# Reshaping a nanobody against a SirA family protein

The target is a SirA family protein from Bacillota, possibly one domain of it, and the binder is a 125-residue nanobody.

Target sequence: MEAVVDARGLMCPEPVLLTRRELQRLKKGKVRVIVDAAAARDNVTRLAQHEGWRVSVREEGNTWLLILEKD

Starting nanobody: QVQLVESGGGSVQAGGSLRLSCAASGSTSSLRRYGWFRQAPGKEREGVAALLSGSGFTYYANSVKGRFTVSLDNAKNTVYLQMNSLKPEDTALYYCAAGEETNTISLDESYYDYWGQGTQVTVSA

Computed backbone of the complex, before any changes:
Amino acid sequence: MEAVVDARGLMCPEPVLLTRRELQRLKKGKVRVIVDAAAARDNVTRLAQHEGWRVSVREEGNTWLLILEKD
Amino acid sequence: QVQLVESGGGSVQAGGSLRLSCAASGSTSSLRRYGWFRQAPGKEREGVAALLSGSGFTYYANSVKGRFTVSLDNAKNTVYLQMNSLKPEDTALYYCAAGEETNTISLDESYYDYWGQGTQVTVSA
């Protein structure tokens, strides 16, 4: 199962809240999260790792694509 | 409260084009996610294309990238699927679907609450 969360333009804590909801809905699989603030990148990364998901980060300009995976 | 009606299906030869339409009516002000799905004979229904109405963000299945385009006319509450370079394997019953959530896009059926009746697309070799 796979989902994409577009969290660009959202203020804290919205990127984390949206991401947590999707991780809990899917339980495992792949979630991509798009953010445009470094704080959101760091907070979403911390949340995902705490929930047992692996995190890869791709930077493009002033945005980040976070790839969250759990088997 | 929400009704989705697809139209524009038909028969074409391989390499041809079709444009599907999906008119949304009823309590449409809460709709934020639209998707197109298809089901070929003997196969499970699969997501083809999706769109978030607010941001315009789109997401496509790998099998249709570069050939299909999803778009939305907010004034008409109508979602379109432009299908180019059609192949016989695109033959299927095509469904329009909608959901209320604004920031998450997926080709998984569980993200959609409202469904149309489907329109048939047949592509002959």

Every structure and outcome here is computed, with binding judged from modelled complexes rather than measured. Numbering is sequential along each chain, not by an antibody scheme.

How does the starting design sit? Its CDR3 runs along a target strand, with Asn103 and Ile105 pairing backbones with the target's Asp6 and Val4. The binder's Thr104 and Tyr111 hydrogen-bond to Glu22 on a target helix, while Phe57 and Tyr59 of CDR2 cover the target's Val4.

Each design is built from, and compared with, the best so far, called the working design. Substitutions are always in the binder.

## Asn103Met and Asp108Leu

What happens when these CDR3 residues turn hydrophobic? The predicted effect is strongly negative. Asn103 hydrogen-bonds to the backbone of the target's Asp6 and touches Leu18, while Asp108 rests on the target's Met1. The variant has no reliable pose, so neither substitution can be singled out.

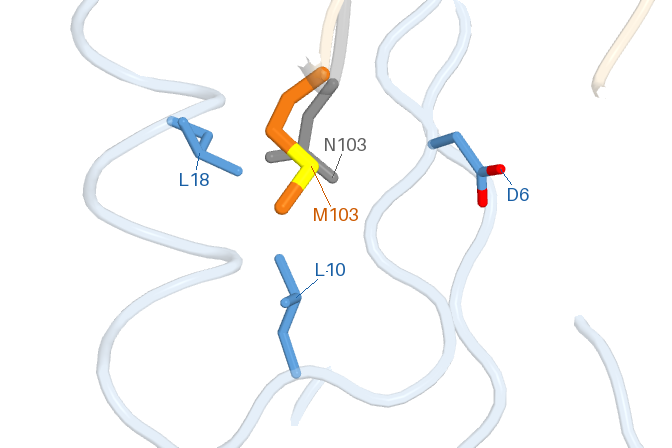
Asn103Met near the target's Asp6, Leu10 and Leu18, with the old side chain gray, the new one orange and target residues blue. Throughout, dashed lines are the polar contacts of just the one model drawn; the discussion ignores those that don't recur across predictions.

## Asn103Val and Ile105Tyr

How do valine and tyrosine fare in the strand-pairing segment? This design scores far below the start. The original residues pair with the target's Asp6 and Val4, and the variant cannot be placed confidently. Either side chain might disturb that pairing.

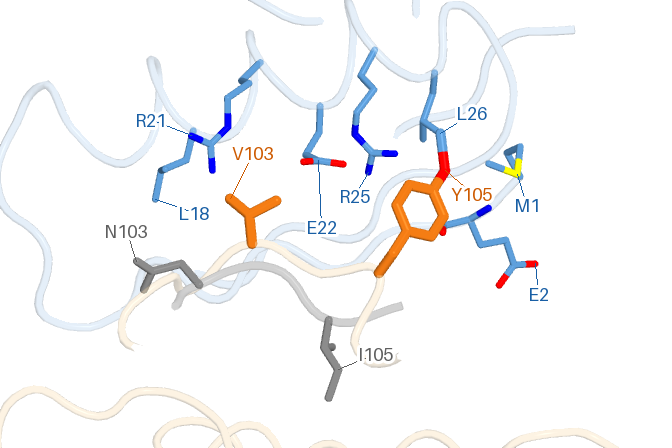
Asn103Val and Ile105Tyr, with target residues including Leu18, Arg21 and Glu22.

## Phe57Leu and Thr104Arg

What about leucine in CDR2 and arginine in CDR3? The predicted effect is negative. Leu57 keeps phenylalanine's contacts with the target's Val4 and Ile34. Arg104 replaces threonine's hydrogen bond to the target's Glu22 with a salt bridge, but lies near the target's Arg21 and Arg25, whose repulsion may outweigh that gain.

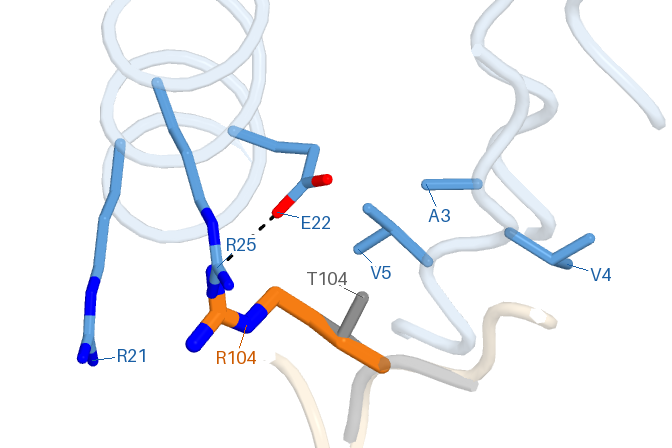
Thr104Arg beside the target's Arg21, Glu22 and Arg25.

## Gly54Arg and Asp108Glu

How do two longer, charged side chains perform? The pair scores above the start and becomes the working design. In CDR2, Arg54 grazes the target's Arg8 where glycine had no steady contact. Glu108 rests on the target's Met1 as aspartate did, and Thr104 loses its hydrogen bond to the target's Glu22. These contacts do not explain the gain.

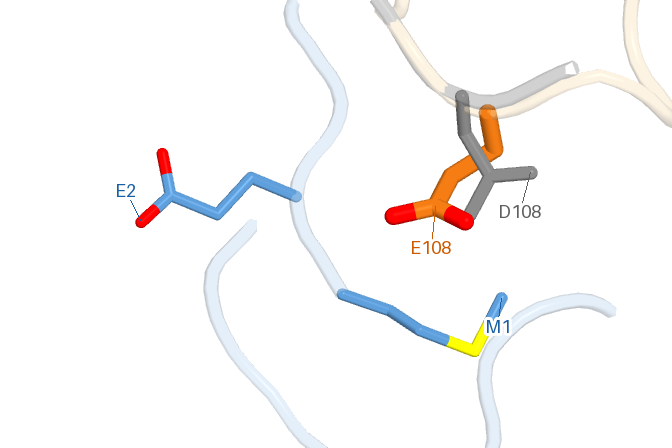
Asp108Glu beside the target's Met1 and Glu2.

## Ser55Asn and Glu108Val

What follows from asparagine in CDR2 and valine in CDR3? The design scores below the working design. Asn55 retains serine's hydrogen bond to the target's Asp6, and Val108 still touches the target's Met1. Elsewhere, the binder's Glu101 loses a salt bridge to the target's Arg25, which may contribute, although some like-charge contacts also disappear.

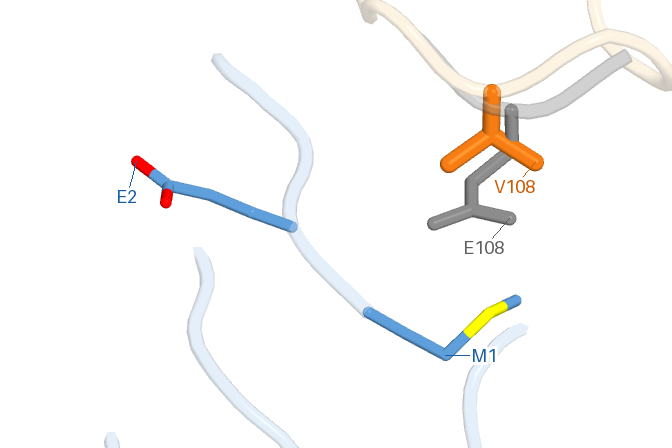
Glu108Val beside the target's Met1 and Glu2.

## Tyr59Lys and Tyr111Ile

What if both interface tyrosines are replaced? The predicted effect is large and negative. Tyr59 hydrogen-bonds to the target's Glu2 and Arg32. Tyr111 lies against the target's Ala3, Arg25 and Leu26 and hydrogen-bonds to Glu22. No dependable pose remains, perhaps because neither replacement combines a broad ring with a hydroxyl.

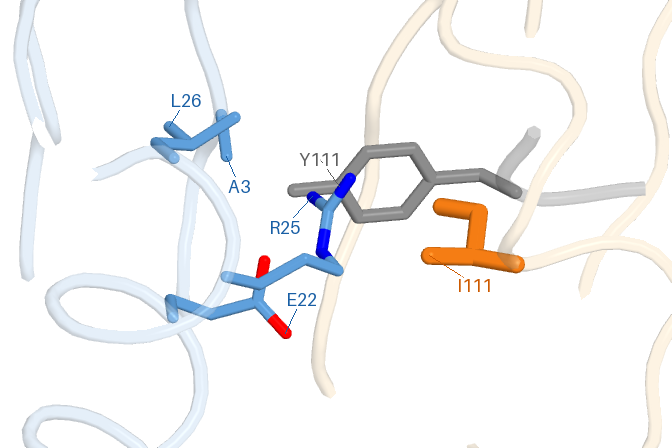
Tyr111Ile with the target's Ala3, Glu22, Arg25 and Leu26.

## Leu52Tyr and Ile105Tyr

What does adding a tyrosine to each loop do? The result scores far below the working design. Leu52 only brushes the target's Asp6, whereas Ile105 sits against its Val4. The new pose is uncertain, and the recurrence of Tyr105 makes it a suspect.

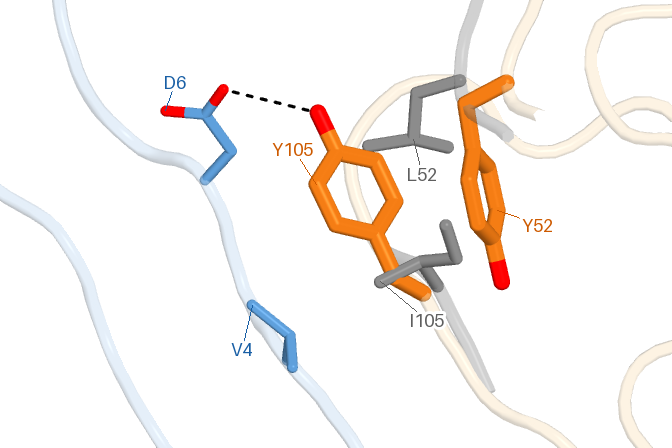
Ile105Tyr and Leu52Tyr near the target's Val4 and Asp6.

## Thr104Ile and Tyr111Gln

How do these substitutions facing the helix fare? Their predicted effect is strongly negative. Ile104 keeps threonine's contact with the target's Glu22 and adds Val5. Gln111 touches only the target's Arg25, giving up tyrosine's contacts with Ala3, Glu22 and Leu26. Losing that bridge between strand and helix is the likelier cause, though the two are not separated.

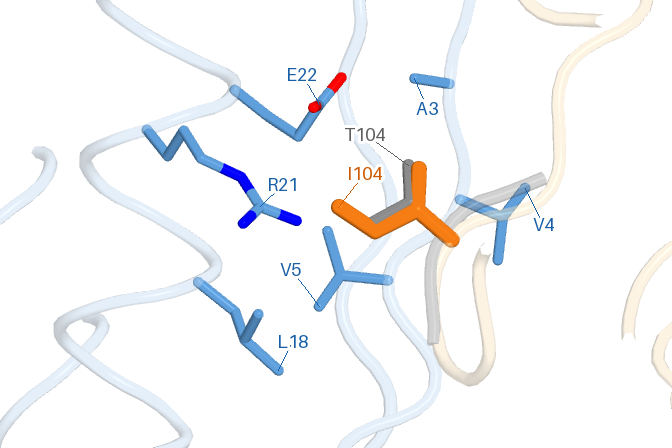
Thr104Ile among target residues including Val5, Leu18 and Glu22.

## Ser106Tyr and Tyr111Lys

What comes of tyrosine at 106 and lysine at 111? This design falls far below the working design, with no trustworthy pose. Ser106 hydrogen-bonds to the backbone of the target's Glu2 and touches Ala3, where a ring may not fit. Lysine also removes Tyr111's ring and could put positive charge near the target's Arg25.

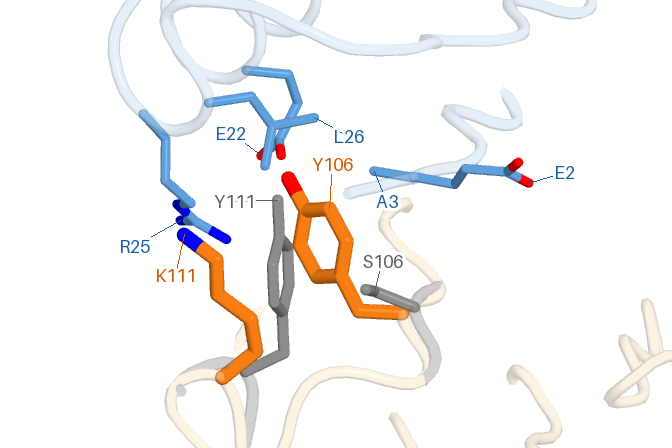
Tyr111Lys and Ser106Tyr laid onto the earlier design's pose, near the target's Glu2, Ala3, Glu22 and Arg25.

## Asn103Lys and Ser106Thr

What if both ends of the pairing segment change? The predicted effect is again strongly negative, and the pose is unresolved. Lysine could bring charge against the target's hydrophobic Leu18, while threonine's extra methyl might crowd serine's place beside the target's Ala3. Either could be responsible.

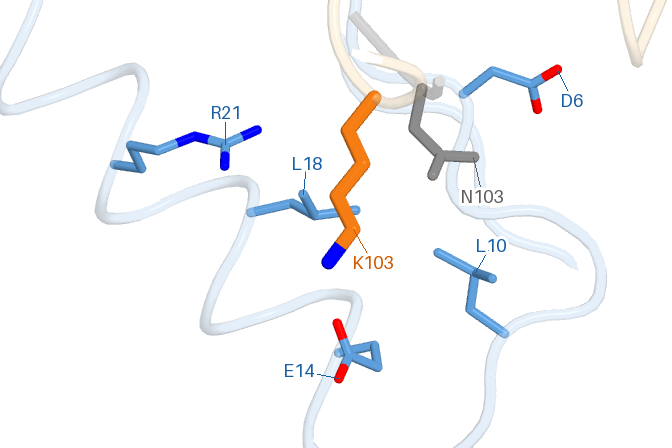
Asn103Lys laid onto the earlier design's pose, near target residues including Asp6, Leu10 and Leu18.

## Ile105Tyr

What does this substitution do alone? It scores far below the working design and yields no confident placement. Isoleucine suits a strand and fits against the target's Val4, where tyrosine is probably too bulky. This substitution could account for both earlier losses that included it.

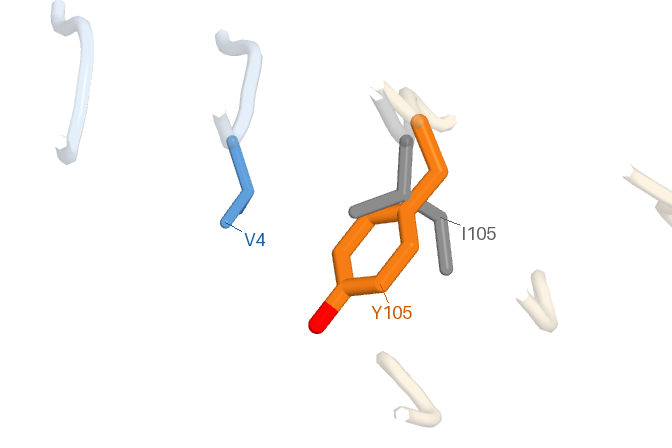
Ile105Tyr beside the target's Val4.

## Arg54Tyr and Phe57Pro

How does CDR2 respond to tyrosine and proline? The predicted effect is large and negative. Tyr54 loses arginine's light contact with the target's Arg8. Pro57 keeps the target's Ile34 but trades Val4 for Asp6. The binder's Ser55 also loses its hydrogen bond to Asp6, suggesting that proline's constrained backbone may distort the loop.

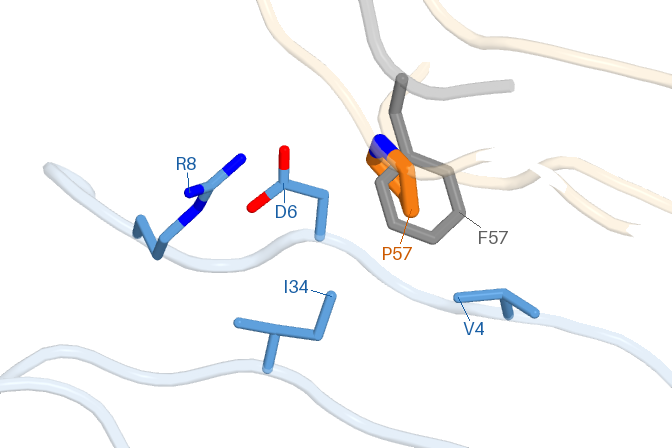
Phe57Pro with the target's Val4, Asp6, Arg8 and Ile34.

## Phe57Leu and Thr104Val

What happens when leucine at 57 is paired with valine at 104? The design scores above the working design and takes its place. Leu57 stays on the target's Ile34 and shifts from Val4 to Asp6. Val104 touches the target's Glu22 as threonine did. Since Thr104 no longer had its hydrogen bond there, exchanging hydroxyl for methyl may remove an unsatisfied polar group, though the credit cannot be divided from this pair.

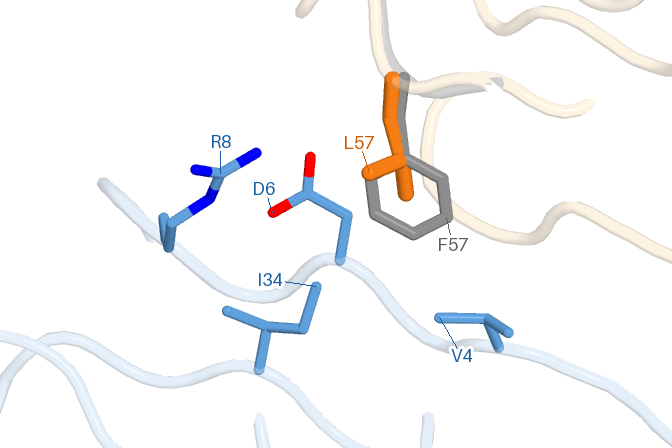
Phe57Leu with the target's Val4, Asp6, Arg8 and Ile34.

## Asn103Tyr

What does an aromatic ring do at 103? The predicted effect is positive, and the substitution joins the working design. Tyr103 gives up asparagine's side-chain hydrogen bond to the target's Asp6 but keeps the backbone pairing, and now covers the target's Leu10 as well as Leu18. The binder's Arg54 also gains a hydrogen bond to the backbone of the target's Arg8. A broad ring seems to suit this leucine patch; the earlier methionine, valine and lysine came with other substitutions, so their own effects are unknown.

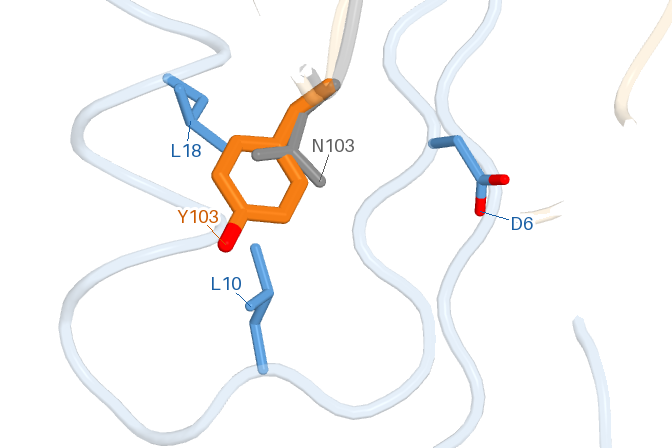
Asn103Tyr with the target's Asp6, Leu10 and Leu18.

## Tyr59Leu and Ser106Gln

How do leucine and glutamine fare near the target's N-terminus? They score far below the working design. Leu59 touches the target's Glu2 but loses tyrosine's hydrogen bond to it and the contact with Val4. Gln106 hydrogen-bonds to the target's Glu22, leaving serine's contacts with Glu2 and Ala3, and the binder's Tyr111 also slips off Ala3. Together, these changes appear to loosen the hold on the strand.

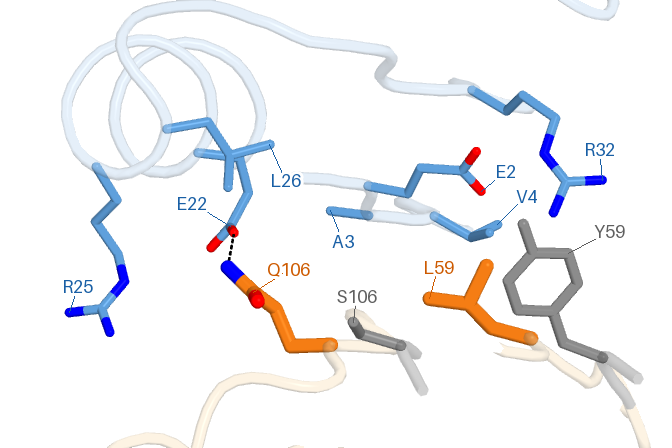
Tyr59Leu and Ser106Gln, with target residues including Glu2, Ala3, Val4 and Glu22.

## Val104Thr

What does restoring threonine do? The predicted effect is negative, so valine stays. Both touch the target's Glu22, but the hydroxyl finds no target partner. The binder's Tyr59 also leaves the target's Val4, and its Glu101 approaches the like-charged Glu22. This isolates a preference for valine, plausibly because it offers the same shape without an unpaired polar group.

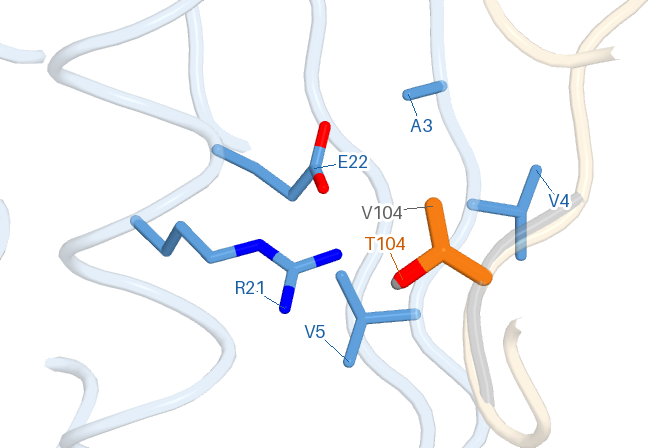
Val104Thr among target residues including Val5, Arg21 and Glu22.

## The final design

Which design is best overall? It carries Gly54Arg, Phe57Leu, Asn103Tyr, Thr104Val and Asp108Glu, scores far above the start, and has a confidently predicted interface.

Final nanobody: QVQLVESGGGSVQAGGSLRLSCAASGSTSSLRRYGWFRQAPGKEREGVAALLSRSGLTYYANSVKGRFTVSLDNAKNTVYLQMNSLKPEDTALYYCAAGEETYVISLEESYYDYWGQGTQVTVSA

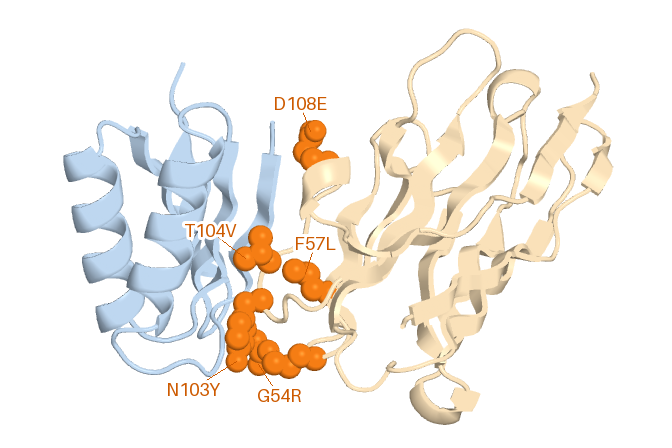
The final complex, with the target pale blue, the binder pale orange and side chains that differ from the start as orange spheres.

## What does this target want from a binder?

The predictions favor a CDR3 that pairs with the target's strand at Val4 and Asp6. Along it, they favor tyrosine at 103 over the target's leucines, compact nonpolar valine at 104, isoleucine at 105 and small, polar serine at 106. Tyr59 and Tyr111 supply both packing and hydrogen bonds, to the target's Glu2 and Glu22 respectively. The binder's Arg54, Ser55, Leu57 and Glu108 support the edges, though their individual contributions are not isolated.

The clearest thing to avoid is tyrosine at 105. On evidence from paired substitutions, the predictions also disfavor replacing Tyr59 or Tyr111, enlarging Ser106, putting proline at 57, and placing positive charge at 104 beside the target's Arg21 and Arg25.